Redesigning a minibinder against a polymer-forming cytoskeletal protein

The target is a polymer-forming cytoskeletal protein from Nitrospirota, possibly just one domain of it.

Target sequence: MRHKFPFASAREVKKTERDRSAIELYIGKGAHIQGTFRVRGTARIDGYVEGAIEADGDIHLGKDAVIVASIQAENLSAQAPIRGDIVARKVVELRAPATLEGSIHTMRFFIEEGVRVTGQLTMGETEFRASHDSSPPL

Starting binder: SEPPFKLIIENGEAEFTITLKEEGEEDEEIVKIIEEMMEALAKELKKKTKDGEIIPQLFKEIDEDGNVRFILKFPDSFLKEVVEFMNYLQELLQ

Here is the predicted structure of the unmutated complex.
Amino acid sequence: MRHKFPFASAREVKKTERDRSAIELYIGKGAHIQGTFRVRGTARIDGYVEGAIEADGDIHLGKDAVIVASIQAENLSAQAPIRGDIVARKVVELRAPATLEGSIHTMRFFIEEGVRVTGQLTMGETEFRASHDSSPPL
Amino acid sequence: SEPPFKLIIENGEAEFTITLKEEGEEDEEIVKIIEEMMEALAKELKKKTKDGEIIPQLFKEIDEDGNVRFILKFPDSFLKEVVEFMNYLQELLQ
Repeated sequence: MRHKFPFASAREVKKTERDRSAIELYIGKGAHIQGTFRVRGTARIDGYVEGAIEADGDIHLGKDAVIVASIQAENLSAQAPIRGDIVARKVVELRAPATLEGSIHTMRFFIEEGVRVTGQLTMGETEFRASHDSSPPL
Repeated sequence: SEPPFKLIIENGEAEFTITLKEEGEEDEEIVKIIEEMMEALAKELKKKTKDGEIIPQLFKEIDEDGNVRFILKFPDSFLKEVVEFMNYLQELLQ
């Protein structure tokens, strides 16, 4: 049996350039979706989503969205009502007419005038807690 | 460790809490600077407070571990301004 896999090393090809403009998940206006959504890259949501949204990149919630979910992202930008808990590694930006019922933990907040928030905002670094559905500790 | 900045918003009112360690002269200087900035913010918000809103109040206390804590209570109509102040402090204390 001969070795037939002399592949060129990844160093010879730069393959990560497309990430900045790529949308890996798009949920359009009028969609009503329930579940856990795991995205490698950017998600854009303009519909109704219930459950959990977990991206290792950015999440953009348009003004037509309605979110009843936990959210985990690098950055979050939202113009929509959100009920749930948000953890973003860098920035959460809420623009009118967004509303939030729940909590946010991130390094930096951006909250436009007219945005309504009820709950808790915490600011901190390095203690990113990924969405973790583990059993409660004993 | 717990986050040094915390903001709770309920029923049209908000409470911003900063917890600072004060160990030595450098920390004492930082705490004095933050206190002056918090006092200036509270004064500015008081001028803009409307009838029917709570009047912004700043409290200073020492917690169980000897940390200095500042607590600013304010109407949630000032949420944007206080969040911008939080971002600025985060950068200063970086």

Every structure and every effect on binding described here comes from computation, with no experiment behind it.

1. The first variant changes the binder's phenylalanine 5 to leucine, isoleucine 9 to threonine and glutamate 91 to aspartate. On the first strand, Phe5 touches target Met123 and Ile9 touches target Val117 and Leu121; on the second helix, Glu91 forms a salt bridge with target Arg108. Where these mutations are made, predicted affinity climbs, so this becomes the template. Leu5 and Asp91 keep the old interactions, while Thr9 trades hydrophobic contact for hydrogen bonds to the backbone of target Val117 and Gly119. Any of the three could be responsible.

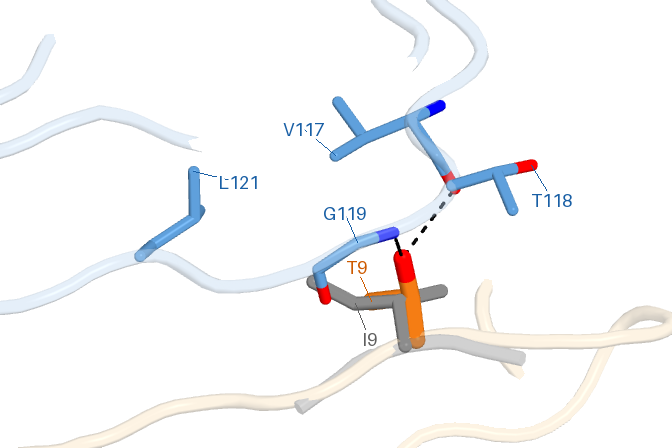
Isoleucine 9 to threonine beside target Val117, Thr118, Gly119 and Leu121, with the old side chain gray, the new one orange and target residues blue. Only one of the repeated predictions is pictured each time, with dashes for its possible hydrogen bonds; the discussion ignores those that don't recur across predictions.

2. Next come leucine 7 to alanine, glutamate 22 to asparagine and methionine 37 to asparagine. Only Leu7 has a steady contact, meeting target Leu121 through both backbone and side chain. Predicted binding falls drastically, and the template stays. The binder cannot be placed on the target with any confidence, so there are no contacts to show which mutation matters.

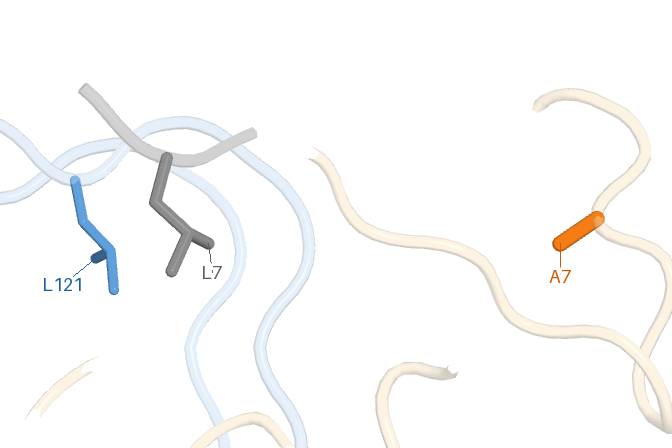
Leucine 7 to alanine near target Leu121, with the variant laid onto the earlier pose.

3. This variant takes proline 3 to alanine, lysine 80 to arginine and methionine 86 to tryptophan. Pro3 rests on target His105 and Thr122, Lys80 grazes target Ile111 and Glu113, and Met86 lies against target Met123. According to the structural model, the mutations sharply decrease binding. Ala3 keeps only Thr122, Arg80 leans on Ile111, and Trp86 spreads across target Leu121, Thr122 and Met123. The bulky ring may crowd the paired strands, though it is not tested alone.

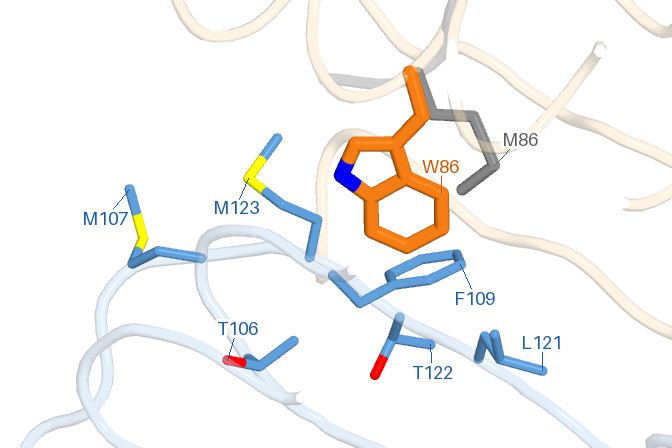
Methionine 86 to tryptophan among target Thr106, Met107, Phe109, Leu121, Thr122 and Met123.

4. Now proline 3 goes to arginine, isoleucine 8 to glutamine and threonine 9 to asparagine. Pro3 touches target His105 and Thr122, Ile8 touches target Gln120, and Thr9 bonds to target Val117 and Gly119. With these mutations, computed binding appears diminished. The pose shifts, Arg3 and Gln8 make little contact, and binder Lys6, Leu7 and Asn87 lose packing. Isoleucine and threonine are β-branched and favor strands, so replacing both may loosen this one.

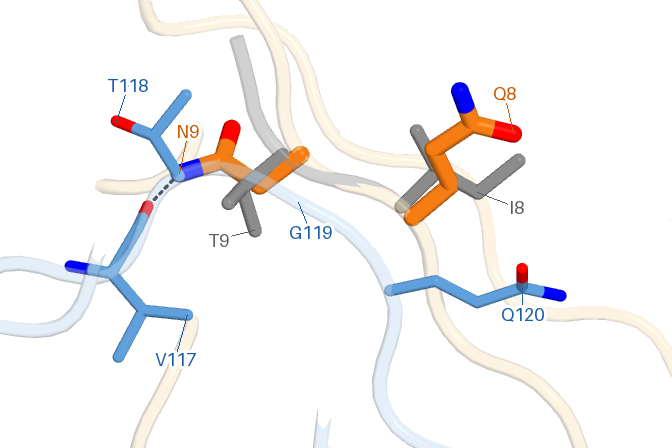
Threonine 9 to asparagine and isoleucine 8 to glutamine along target Val117, Thr118, Gly119 and Gln120.

5. The mutations are alanine 40 to aspartate and leucine 41 to methionine in the first helix, plus tyrosine 88 to phenylalanine in the second. None of these residues steadily touches the target. My read of the prediction is a gain in affinity, making this the new template. The target's N-terminal segment now lies against the binder: Met41 meets target Phe5 and Phe7, Phe88 meets target Phe5 and Pro6, and Asp40 and Glu44 reach target Phe7. The gain plausibly comes from this additional, largely hydrophobic patch.

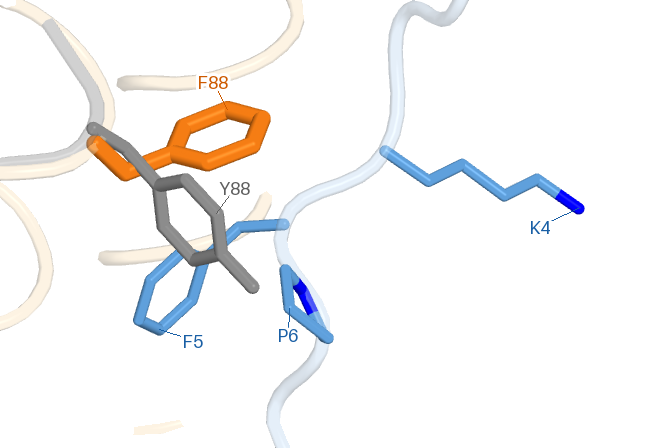
Tyrosine 88 to phenylalanine near target Lys4, Phe5 and Pro6, with the old binder laid onto the new pose.

6. Here glutamate 36 becomes tyrosine, aspartate 40 becomes glutamate and phenylalanine 85 becomes histidine. Glu36 has no steady partner, Asp40 brushes target Phe7, and Phe85 sits against target Phe5. Where these changes are made, modelled affinity slips. None of the new residues holds the target, and binder Met37, Met41 and Glu44 lose contacts with its N-terminal segment. Histidine may be too polar for that patch.

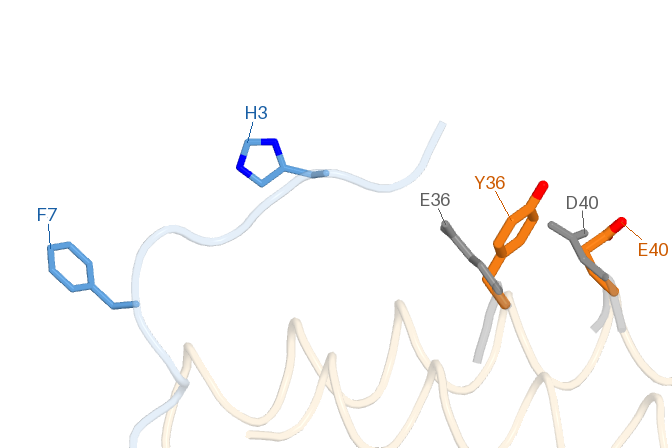
Aspartate 40 to glutamate and glutamate 36 to tyrosine, with target His3 and Phe7.

7. This one changes leucine 5 to isoleucine and leucine 7 to asparagine. The leucines pair backbones with target Met123 and Leu121, respectively, and touch their side chains. The combination is predicted to hurt binding severely. The binder adopts a different pose, with neither position engaged. Asparagine is a poor strand former and costly to bury, which makes it a suspect, but branching at position 5 could also contribute.

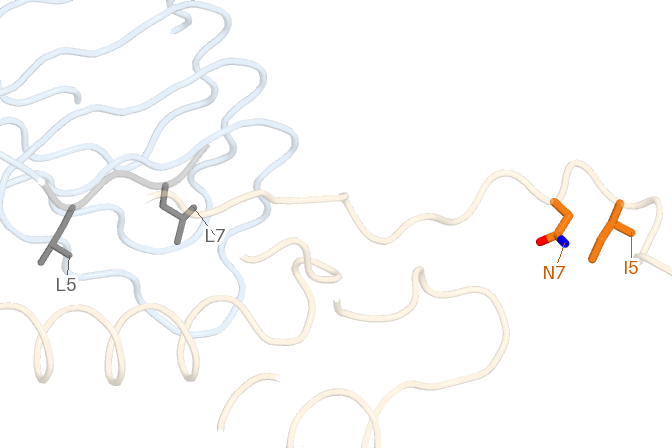
Leucine 5 to isoleucine and leucine 7 to asparagine, with the old binder laid onto the new pose and no target residue close enough to draw.

8. Three mutations fall in the second helix: lysine 80 to aspartate, glutamate 81 to arginine and phenylalanine 85 to histidine. Lys80 skims target Ile111 and Glu113, Glu81 is near the like-charged Glu113, and Phe85 touches target Phe5. According to the model, binding decreases greatly. Asp80 presses its negative charge against Glu113, Arg81 finds no partner, and N-terminal contacts fall away, as they did with His85 before. Repulsion probably compounds that loss.

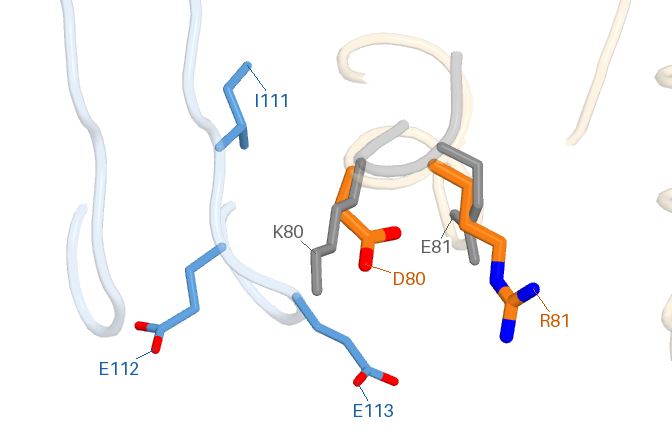
Lysine 80 to aspartate and glutamate 81 to arginine beside target Ile111, Glu112 and Glu113.

9. The variant carries phenylalanine 85 to methionine, glutamine 90 to asparagine and aspartate 91 to glutamine. The old residues contact target Phe5, Met123 and Arg108, respectively. In the presence of these mutations, predicted binding appears unaffected, and the template stays. Asn90 adds a hydrogen bond to the backbone of target Met107, while the salt bridge and some N-terminal packing disappear. Either the changes offset each other or those contacts are individually modest.

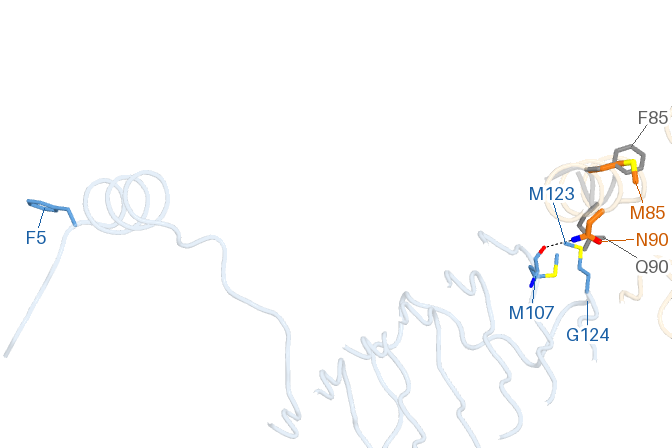
Glutamine 90 to asparagine and phenylalanine 85 to methionine, with target Phe5, Met107, Met123 and Gly124.

10. Methionine 41 goes to tyrosine, asparagine 87 to threonine and aspartate 91 to arginine. Met41 touches target Phe5 and Phe7. Asn87 lies against target Arg108 and Met123 and bonds to the backbone of target Phe109, while Asp91 pairs with Arg108. I read the prediction as a large loss in affinity. Tyr41 has no steady contact, Thr87 lacks the hydrogen bond, and Arg91 replaces an attractive charge with one Arg108 should repel. All three could contribute.

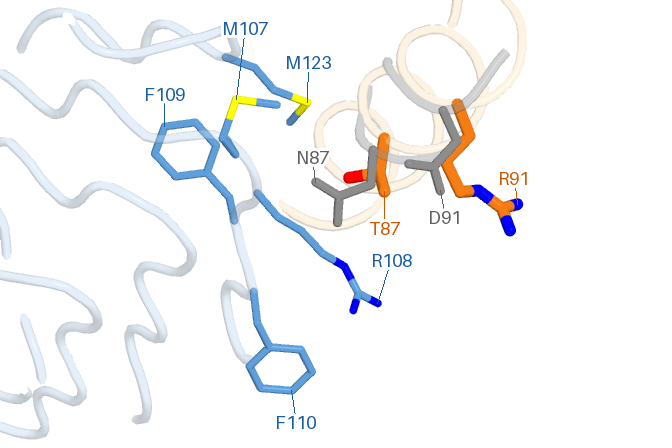
Asparagine 87 to threonine and aspartate 91 to arginine near target Met107, Arg108, Phe109, Phe110 and Met123.

11. Next are lysine 6 to arginine, isoleucine 8 to valine and methionine 37 to leucine. Lys6 touches target Gln120 and Thr122, Ile8 touches Gln120, and Met37 touches target His3. Where these mutations are made, computed affinity is preserved, with no change of template. Arg6 adds a hydrogen bond to Gln120, Val8 keeps its contact, and Leu37 also reaches target Lys4. These conservative swaps retain the original chemistry, and the extra contacts seem to add little.

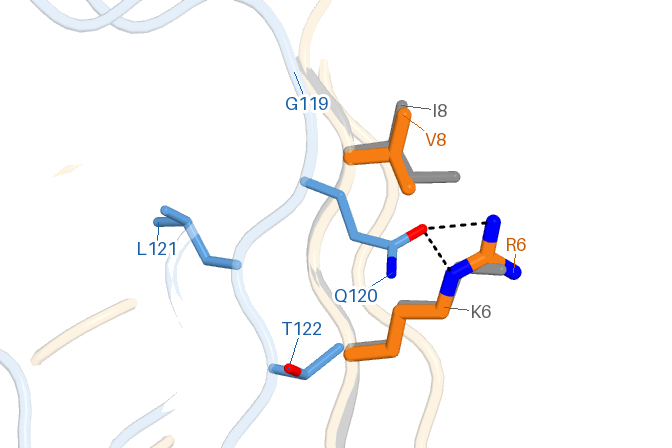
Lysine 6 to arginine and isoleucine 8 to valine along target Gly119, Gln120, Leu121 and Thr122.

12. This variant reverts aspartate 40 to alanine, methionine 41 to leucine and aspartate 91 to glutamate. Asp40 grazes target Phe7, Met41 touches target Phe5 and Phe7, and Asp91 pairs with target Arg108. The reversions are predicted to hurt binding. Glu91 keeps the salt bridge, but positions 40 and 41 disengage and neighboring N-terminal contacts go too. That points toward the first-helix pair, and suggests Phe88 alone cannot hold the patch.

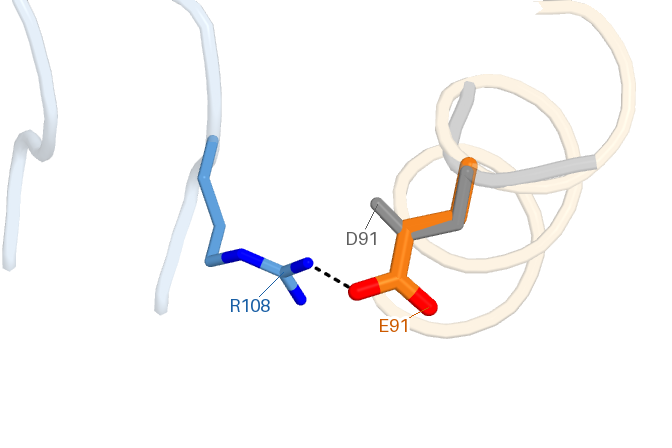
Aspartate 91 to glutamate beside target Arg108.

13. The mutations are leucine 5 to phenylalanine and asparagine 87 to glutamine. Leu5 pairs with target Met123, while Asn87 touches target Arg108 and Met123 and bonds to target Phe109. According to the structural model, binding decreases. Gln87 preserves the hydrogen bond, but Phe5 only skims the target and loses its backbone pairing. The starting binder pairs there despite having Phe5, so the ring may be a problem only in this context.

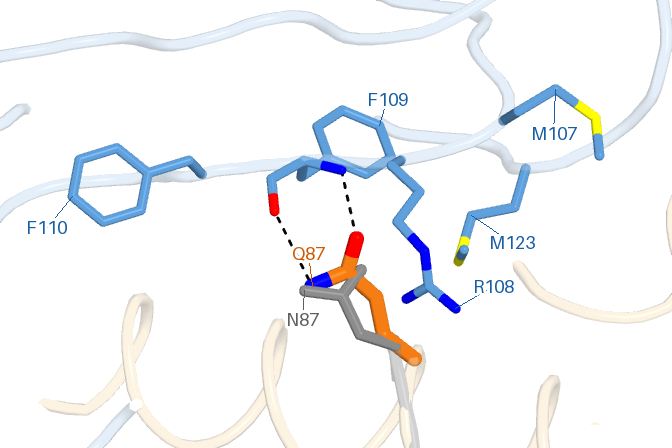
Asparagine 87 to glutamine among target Met107, Arg108, Phe109, Phe110 and Met123.

14. Now proline 3 becomes leucine, isoleucine 33 becomes glutamine and methionine 37 becomes aspartate. Pro3 touches target Thr122, and the other two touch target His3. With these mutations, modelled binding appears unchanged, so the template stands. Leu3 and Asp37 have no steady partners, and Gln33 only brushes His3. These peripheral contacts seem dispensable.

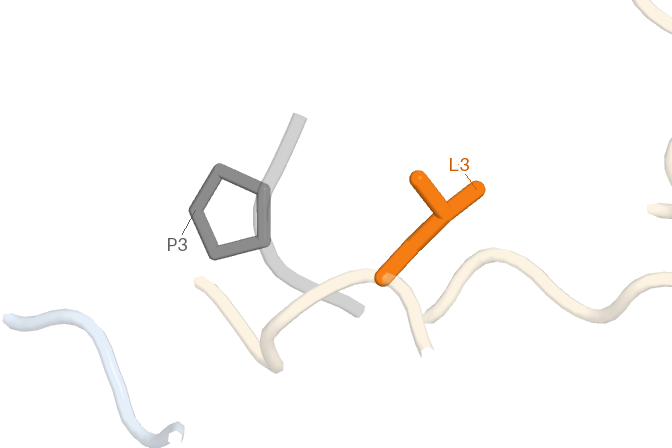
Proline 3 to leucine, with the old binder laid onto the new pose and no target residue close enough to draw.

15. This variant changes leucine 7 to alanine and threonine 9 to isoleucine. Leu7 lies against target Leu121, and Thr9 bonds to the backbone of target Val117 and Gly119. My read of the prediction is a gain in affinity, and this becomes the template. Ala7 keeps its backbone pairing without the side-chain contact, while Ile9 again covers Val117 and Leu121. Isoleucine may supply the hydrophobic packing that alanine gives up. That could explain why Ala7 fares so differently beside Thr9 in variant 2, although other positions differ too.

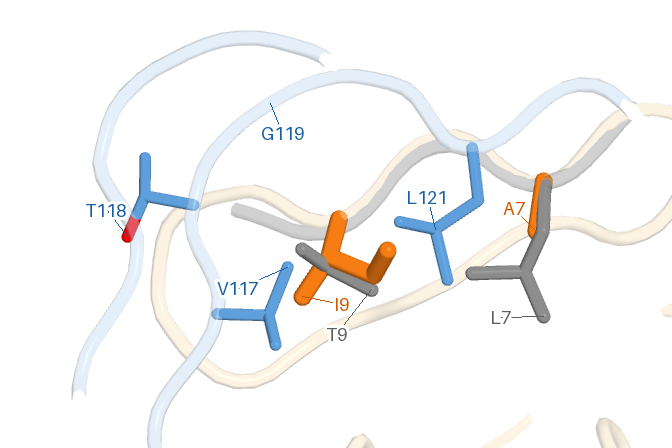
Threonine 9 to isoleucine and leucine 7 to alanine along target Val117, Thr118, Gly119 and Leu121.

16. Methionine 37 goes to asparagine, glutamate 64 to lysine and valine 83 to threonine. Only Val83 has steady contacts in this template, with target Phe109 and Ile111. Where these mutations are made, predicted affinity holds level, and the template is kept. Thr83 retains both contacts, probably because it shares valine's shape. Asn37 bonds to the backbone of target His3 and Phe5 without evident benefit, and Lys64 stays unengaged.

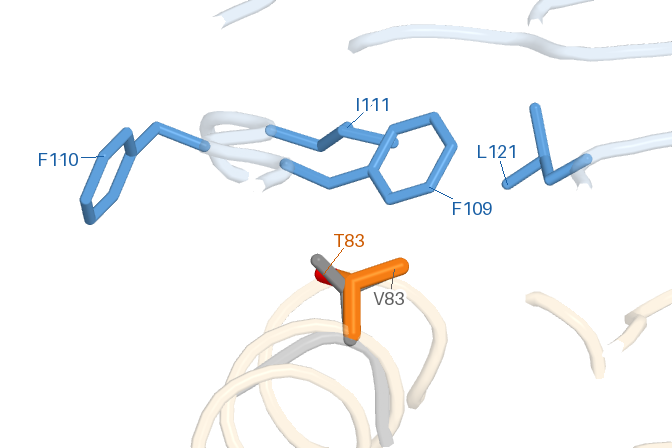
Valine 83 to threonine near target Phe109, Phe110, Ile111 and Leu121.

17. Here alanine 7 becomes isoleucine, glutamate 29 becomes glutamine and leucine 79 becomes methionine. Ala7 pairs with target Leu121, Glu29 has no steady partner, and Leu79 touches target Ile111 and Val117. The set is predicted neither to help nor to hurt binding, leaving the template in place. Ile7 restores side-chain contact with Leu121, whereas Met79 only grazes Ile111 and Leu121. A gain at one position may cancel a loss at the other.

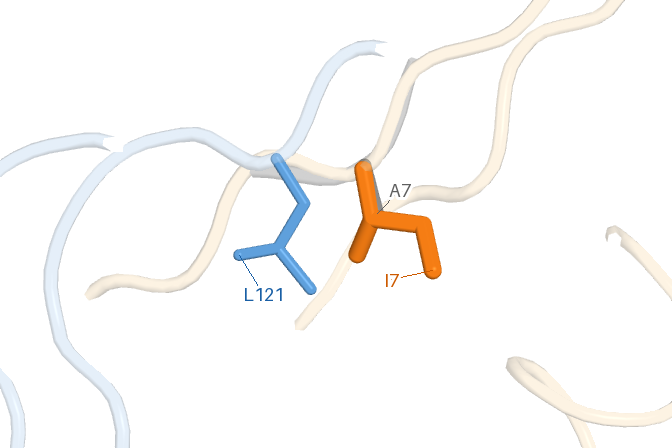
Alanine 7 to isoleucine beside target Leu121.

18. The mutations are isoleucine 9 to tyrosine and glutamine 90 to phenylalanine. Ile9 touches target Val117 and Leu121, and Gln90 touches target Met123. According to the structural model, they decrease binding. Tyr9 keeps the same partners and Phe90 adds target Met107 and Gly124, so the contacts do not explain the loss.

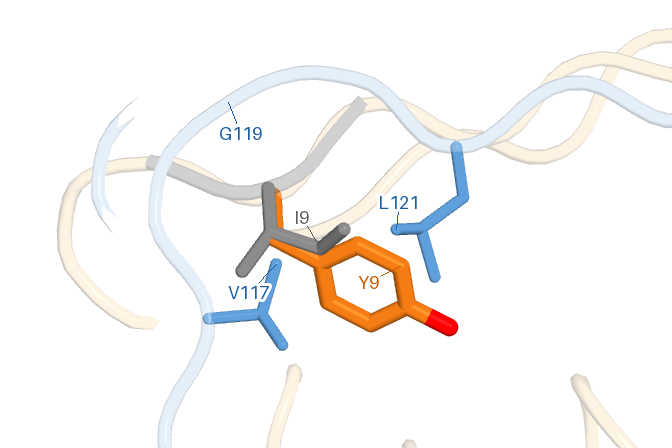
Isoleucine 9 to tyrosine near target Val117, Gly119 and Leu121.

The best design overall is variant 15, predicted to bind far better than the start, with a confidently modelled interface. It carries Leu5, Ala7, Asp40, Met41, Phe88 and Asp91, with position 9 back at isoleucine.

Final binder: SEPPLKAIIENGEAEFTITLKEEGEEDEEIVKIIEEMMEDMAKELKKKTKDGEIIPQLFKEIDEDGNVRFILKFPDSFLKEVVEFMNFLQDLLQ

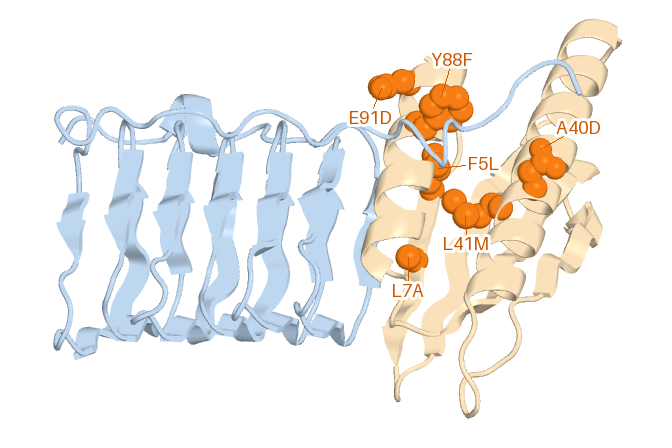
The whole final complex, with the target pale blue, the binder pale orange and side chains that differ from the start as orange spheres.

The predictions favor a binder strand whose positions 5, 7 and 9 pair backbones with target Met123, Leu121 and Gly119. Leucine suits position 5, and isoleucine at 9 covers target Val117 and Leu121; alongside it, position 7 can be as small as alanine. Lysine or arginine fits at 6, facing target Gln120 and Thr122.

On the second helix, they favor moderately sized, mostly hydrophobic side chains: Leu79 and Val83 against target Phe109, Ile111 and Val117, and Met86 against target Met123. Position 87 suits an amide that bonds to the backbone of target Phe109, and 90 a small or medium amide. An acid at 91 complements target Arg108, though it is not indispensable. Asp40, Met41, Phe85 and Phe88 accompany a predicted gain at the target's N-terminal segment, but those contacts are not among the firm ones in the final model, so treat them as less certain.

The changes to avoid are inferred from combined mutations: asparagine at 7 or 9, histidine at 85, large rings at 9, 41, 86 or 90, an acid at 80 beside target Glu113, and a positive charge at 91 facing target Arg108.